# Substitutions in a nanobody against an OmpR family response regulator

The target is a DNA-binding response regulator of the OmpR family from Sphingobacteriaceae, possibly just one domain: MKRILVIEDDQDIADIVEYALTEKYMVQTQTDNNLILNSIENFTPDLIMLDNQLGQKNAPEIIKQIKSVDAYKNIPFVLFSGHHDIKRIAIEIDADAYLAKPFSLVDLYSCIDLVLTDCA

The starting nanobody is: QVQLQESGGGTVQPGGSLKLSCSAAPETFSSLYIVGWFRQAPGQEREFVAGIDLDDGDTYYADSVKGRFTISRDNAMNAVYLQMNSVKAEDTAVYYCAAIKREDYLYGFRGYRYWGQGTQVTVSS

The site spans a target helix bearing Lys87, Arg88, Ile91 and Glu92, the loop at Asp94, a strand with Tyr98 and Leu99, and a second helix around Leu114. Initially, the binder's CDR1, CDR2 and framework meet the first helix and loop, while CDR3 reaches across to the strand and second helix.

All structures, and all verdicts on whether binding rises, falls or holds, come from computation rather than measurement. Each mutant is made from the baseline, meaning the best design so far, and compared with it. Numbering is sequential along each chain and follows no antibody scheme.

## Y107I and G111E

In CDR3, Tyr107 rests on target Leu99, Ser110, Cys111 and Leu114, while Gly111 grazes the target's Asp94 loop. Predicted binding is essentially unchanged, so the baseline stays. Ile107 only brushes target Tyr98, and Glu111 sits near the like-charged target Asp118. A new contact between binder Phe109 and target Leu114 may compensate.

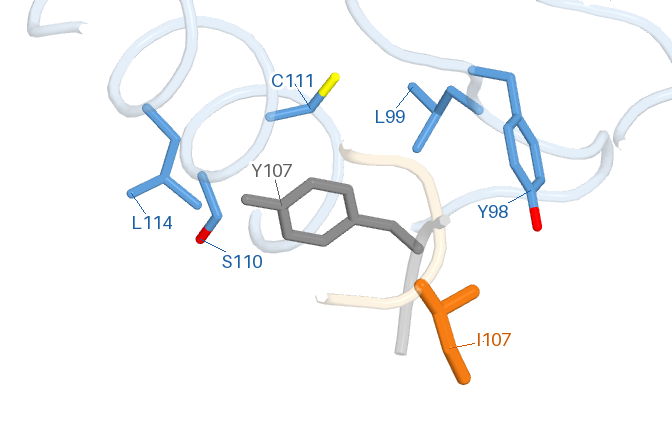
Y107I beside target Tyr98, Leu99 and Leu114, with the old side chain gray, the new one orange and target residues blue. Each close-up shows one of several predicted models, with close polar atoms joined by dashes; a bond that most other predictions lack is treated as absent in the text.

## Y33F and Y105Q

Tyr33 in CDR1 hydrogen-bonds to target Lys87, and Tyr105 in CDR3 has no consistent contact. After these substitutions, the binder is predicted to hold on more loosely, and both are dropped. Phe33 hardly reaches Lys87, and Gln105 finds no partner. The missing Tyr33 hydroxyl is the likelier cause, even though binder Asp56 gains a salt bridge to Lys87.

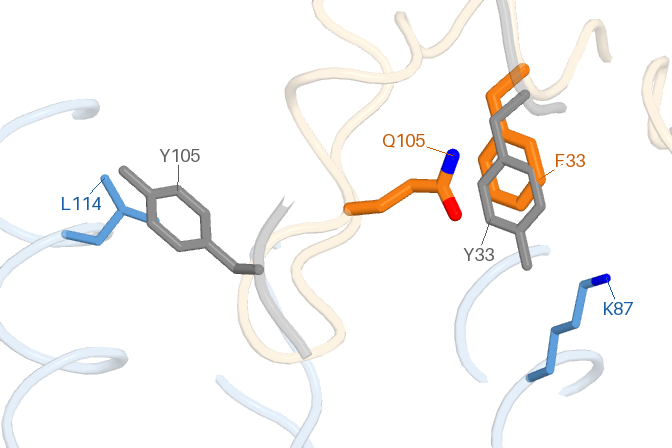
Y33F and Y105Q with target Lys87 and Leu114.

## Y107F and G111F

Again, binder Tyr107 lies against target Leu99 and the second helix, and Gly111 skims the loop. This pair yields a firmer predicted grip and becomes the baseline. Phe107 packs on target Asp107 and Ser110, Phe111 meets target Asp118, and binder Phe109 picks up target Leu114. Broader coverage of the second helix probably helps, though neither substitution can be credited alone.

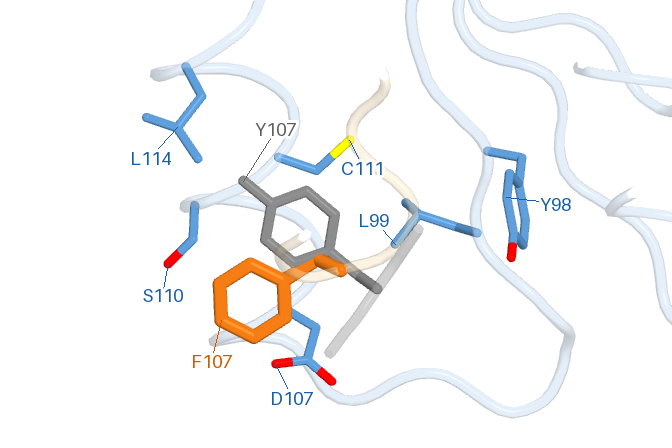
Y107F with target Leu99, Asp107, Ser110 and Leu114.

## Y60V and F109Y

Tyr60 in CDR2 covers target Arg88, Ile91 and Glu92. Binder Phe109 now lies on target Ala97, Leu114, Val115 and Asp118. For this mutant, the computed association is strongly disfavored, and the baseline stands. No reliable binding mode emerges. Valine may be too small to replace the ring, or the added hydroxyl may fit poorly at 109.

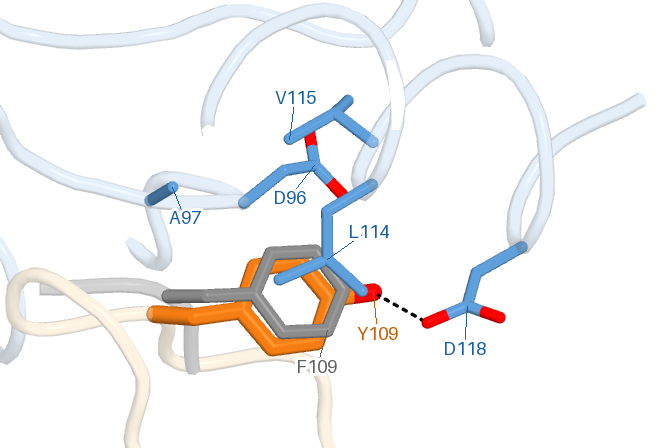
F109Y with target Ala97, Leu114, Val115 and Asp118.

## Y112I

Tyr112 in CDR3 makes only glancing contact with target Ile91 and Asp94. Predicted binding drops sharply, so the tyrosine stays. The binder shifts, leaving Ile112 just within reach of target Asp118. Binder Phe107 loses target Asp107 and Ser110, while Phe109 trades target Val115 for Tyr98, Leu99 and Cys111. Tyr112 may support the shape of CDR3, a role its light contacts would not reveal.

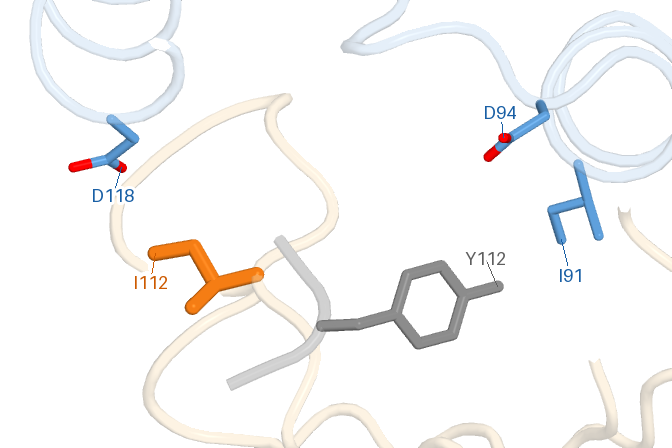
Y112I with target Ile91, Asp94 and Asp118.

## L106S and F111L

In CDR3, Leu106 grazes target Leu114 and Phe111 leans on target Asp118. Modelled binding remains about level, and neither substitution is kept. Ser106 has no lasting contact, while Leu111 preserves the packing on Asp118. Position 111 apparently does not need a ring.

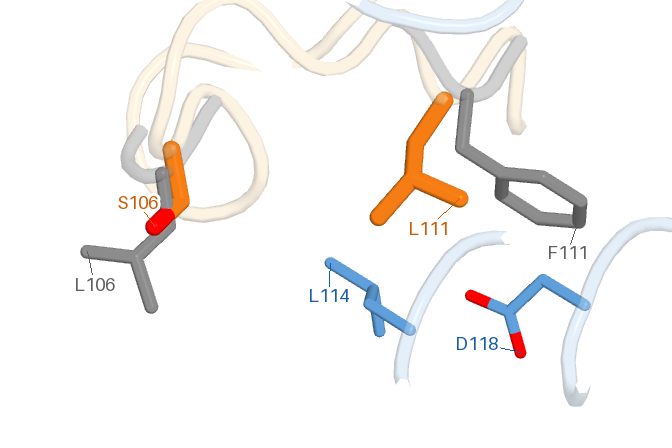
F111L and L106S with target Leu114 and Asp118.

## F107K and R110G

Binder Phe107 touches target Asp107 and Ser110. Binder Arg110 packs on target Ala90, Ile91, Asp94 and Tyr98, forms a salt bridge with Asp94, and hydrogen-bonds to the backbone of Ala95 and Asp96. The mutant is expected to hold far more loosely and is discarded. It has no dependable pose to inspect. Removing the well-embedded side chain at 110 is a plausible cause, but the lysine may contribute.

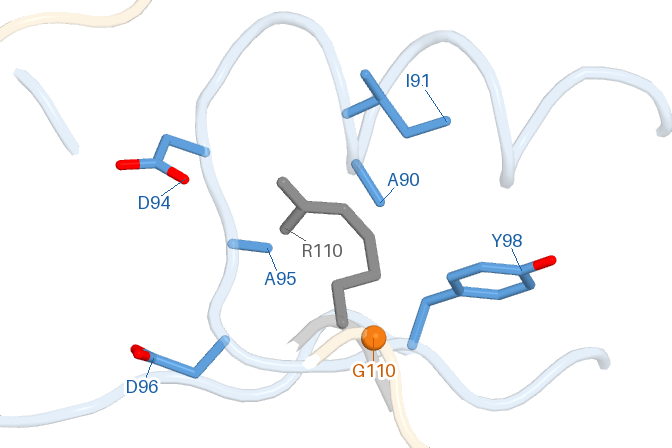
R110G laid onto the baseline's pose, with target Ala90, Ile91, Asp94 and Tyr98.

## R110M

Here only binder Arg110 changes, with its packing around target Ile91 and Tyr98 and its salt bridge to Asp94. Methionine gives a firmer computed grip and is carried forward. Met110 packs on target Ile91, Asp96 and Tyr98 and keeps the backbone hydrogen bond to Asp96. The salt bridge is gone, suggesting that this largely nonpolar pocket prefers a hydrophobic occupant to a charge that must shed water to enter.

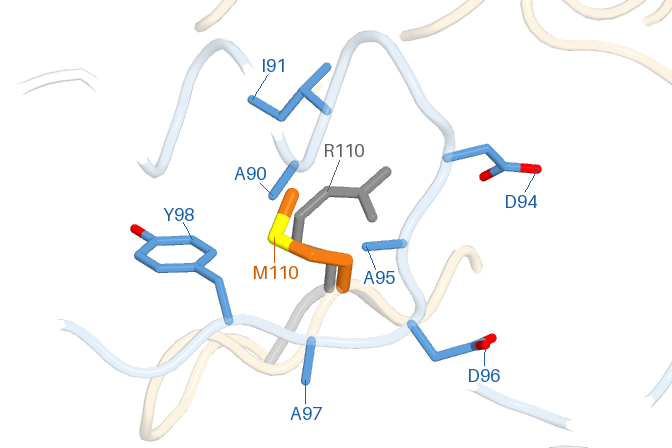
R110M with target Ile91, Asp94, Asp96 and Tyr98.

## Y33D and M110R

Binder Tyr33 hydrogen-bonds to target Lys87, and Met110 occupies the pocket by target Ile91 and Tyr98. The predicted association is much less favorable, and the baseline is retained. No convincing pose is found. Restoring arginine undoes the previous gain, but earlier designs tolerated it, so Asp33 probably adds to the damage despite having a charge complementary to Lys87.

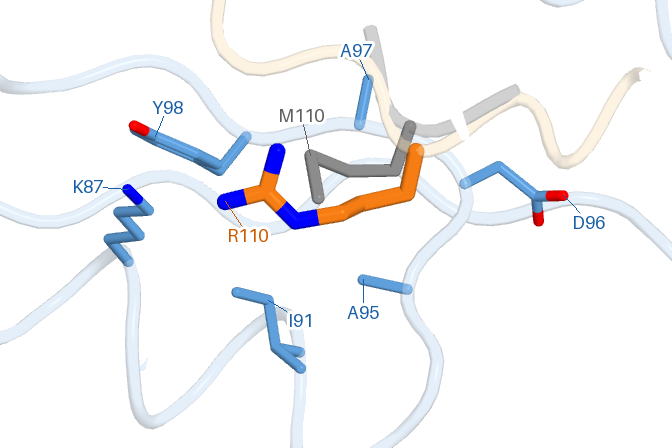
M110R with target Lys87, Ile91, Asp96 and Tyr98.

## F109N and M110I

Binder Phe109 rests on target Leu114, Val115 and Asp118, while Met110 contacts target Ile91, Asp96 and Tyr98. Predicted binding goes up, and both substitutions join the baseline. Asn109 still packs on Leu114 and hydrogen-bonds to the Val115 backbone. Ile110 keeps methionine's contacts and adds target Ala90 and Ala97. The gain could come from a better-filled pocket, the new hydrogen bond, or both.

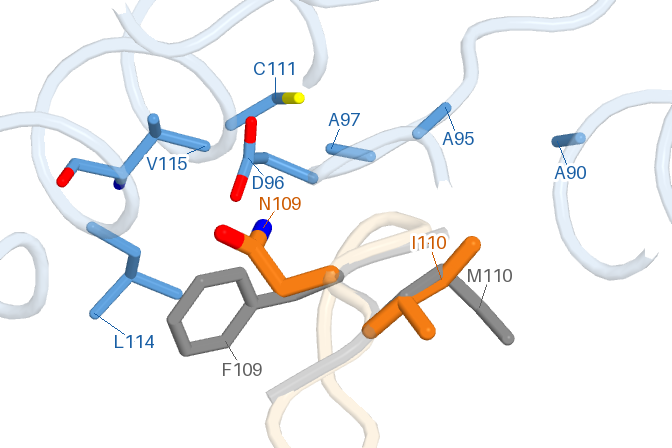
M110I and F109N with target Ala90, Ala97, Leu114 and Val115.

## N109D

Binder Asn109 touches target Leu114 and bonds to the backbone of Val115. Computed binding is about the same with aspartate, so asparagine remains. Asp109 keeps the Leu114 contact but loses the hydrogen bond and approaches the negative target Asp118. That bond therefore seems dispensable, which points indirectly to Ile110 as the source of the preceding gain.

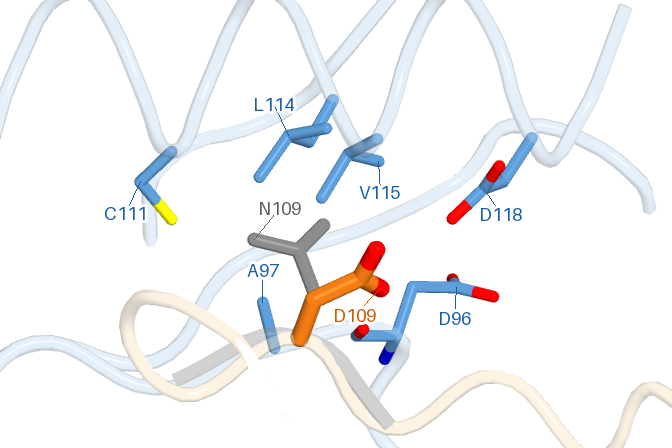
N109D with target Leu114, Val115 and Asp118.

## I110S

Binder Ile110 nestles among target Ala90, Ile91, Asp96, Ala97 and Tyr98. With serine there, the predicted hold is far weaker, and isoleucine stays. The new residue keeps only the backbone bond to Asp96, and binder Tyr105 and Gly108 both lose target Tyr98. Filling the pocket appears to hold the neighboring stretch of CDR3 against the strand as well.

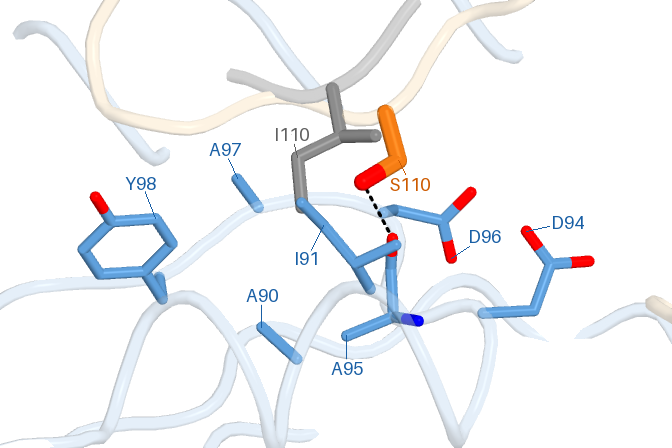
I110S with target Ala90, Ile91, Asp96, Ala97 and Tyr98.

## F107Y and F111L

Binder Phe107 lies on target Asp107, Ser110 and Cys111, and Phe111 on target Leu114, Val115 and Asp118. The mutant is modelled to grip about as firmly, leaving the baseline in place. Tyr107 retains Ser110 and Cys111, and Leu111 retains only Asp118. This helix face seems forgiving about exactly which bulky residues cover it.

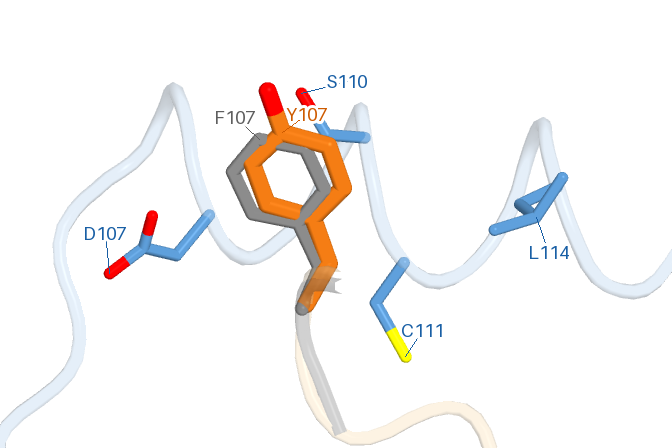
F107Y with target Asp107, Ser110, Cys111 and Leu114.

## I34T and Y105A

Ile34 in CDR1 brushes target Lys87 and Ile91, while binder Tyr105 now packs on and hydrogen-bonds to target Tyr98. The predicted association is on par with the baseline, which is kept. Neither new residue makes a persistent contact. Both original side chains look expendable, including Tyr105 despite its hydrogen bond.

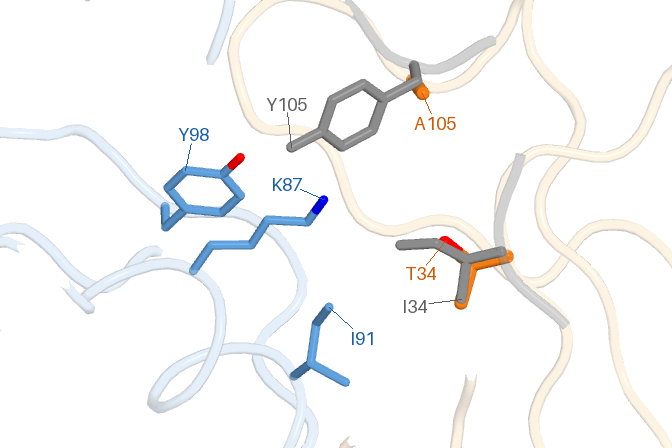
Y105A and I34T with target Lys87, Ile91 and Tyr98.

## D53G and D58S

In CDR2, Asp53 forms a salt bridge with target Lys87, and Asp58 just reaches target Arg88. Predicted binding stays put, and so does the baseline. Neither Gly53 nor Ser58 engages the target consistently. The salt bridge may be worth little because water competes for both charges.

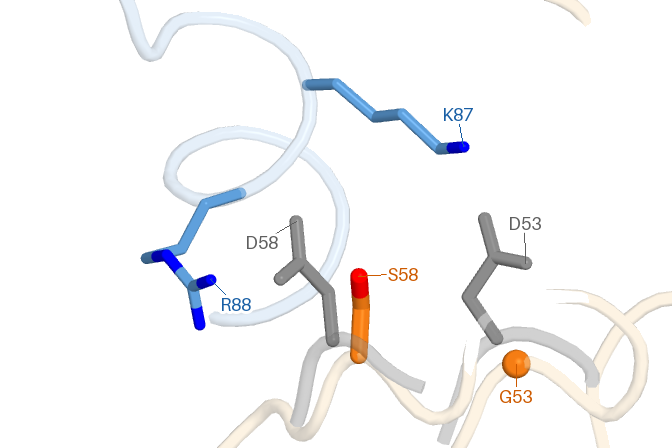
D53G and D58S with target Lys87 and Arg88.

## D53E and Y60I

Binder Asp53 pairs with target Lys87, and Tyr60 covers target Arg88, Ile91 and Glu92. Modelled binding deteriorates, and the pair is dropped. Both new residues keep their predecessors' partners. However, binder Tyr61 loses its backbone hydrogen bond to Glu92, and binder Asp63 comes near that same negative side chain. Since position 53 tolerated glycine, I suspect that Ile60 seats this region less well.

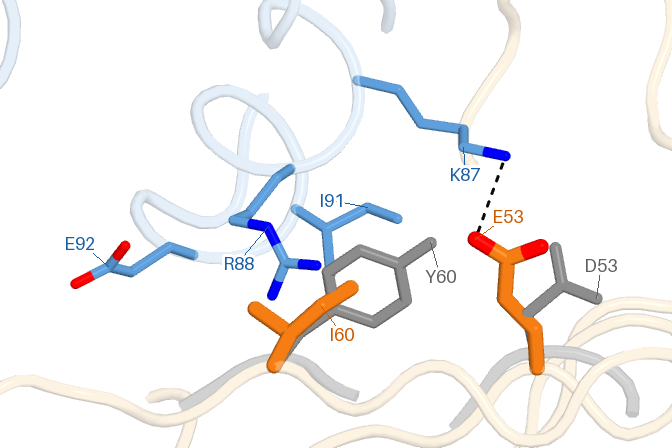
Y60I and D53E with target Lys87, Arg88, Ile91 and Glu92.

## Y60N and N109S

Binder Tyr60 packs along the first target helix, and Asn109 contacts target Leu114 and Val115. This mutant is predicted to hold much more loosely and is not adopted. It settles into no trustworthy pose. Position 109 has accepted quite different side chains, so losing the Tyr60 ring is the stronger suspect, although serine is untested alone.

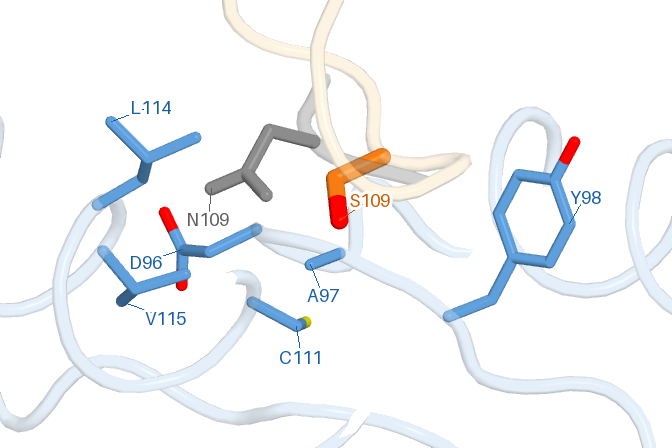
N109S laid onto the baseline's pose, with target Ala97, Leu114 and Val115.

## What this target wants

The best design carries Y107F, F109N, R110I and G111F, all in CDR3. It is predicted to bind far better than the starting nanobody, with a confidently modelled interface.

Its sequence is: QVQLQESGGGTVQPGGSLKLSCSAAPETFSSLYIVGWFRQAPGQEREFVAGIDLDDGDTYYADSVKGRFTISRDNAMNAVYLQMNSVKAEDTAVYYCAAIKREDYLFGNIFYRYWGQGTQVTVSS

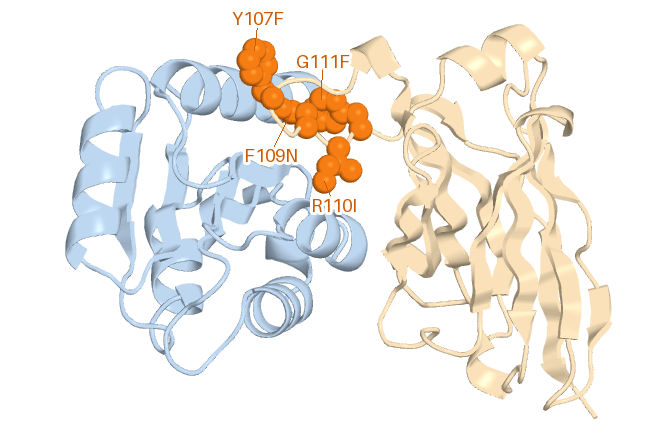
The final complex, with the target pale blue, the binder pale orange and side chains that differ from the start as orange spheres.

Above all, the predictions favor a hydrophobic side chain, isoleucine or methionine, at binder position 110, filling the pocket by target Ile91 and Tyr98. Arginine does less well there, and a small polar residue does much worse. Around this anchor, binder residues 108 and 110 make backbone hydrogen bonds to target Tyr98 and Asp96.

On the second helix, the models favor bulky residues at binder positions 107 and 111, with some freedom in their identity. Position 109 accepts phenylalanine, asparagine or aspartate against target Leu114.

The predictions also favor keeping binder Tyr33 at target Lys87, Tyr60 over target Arg88, Ile91 and Glu92, and Tyr112 in CDR3. Every mutant replacing one of these tyrosines fares worse, although only Tyr112 is tested alone. Binder positions 34, 53, 58, 105 and 106 look more permissive. Avoid emptying the pocket or giving up those three rings, and do not assume that a salt bridge matters simply because it appears in the model.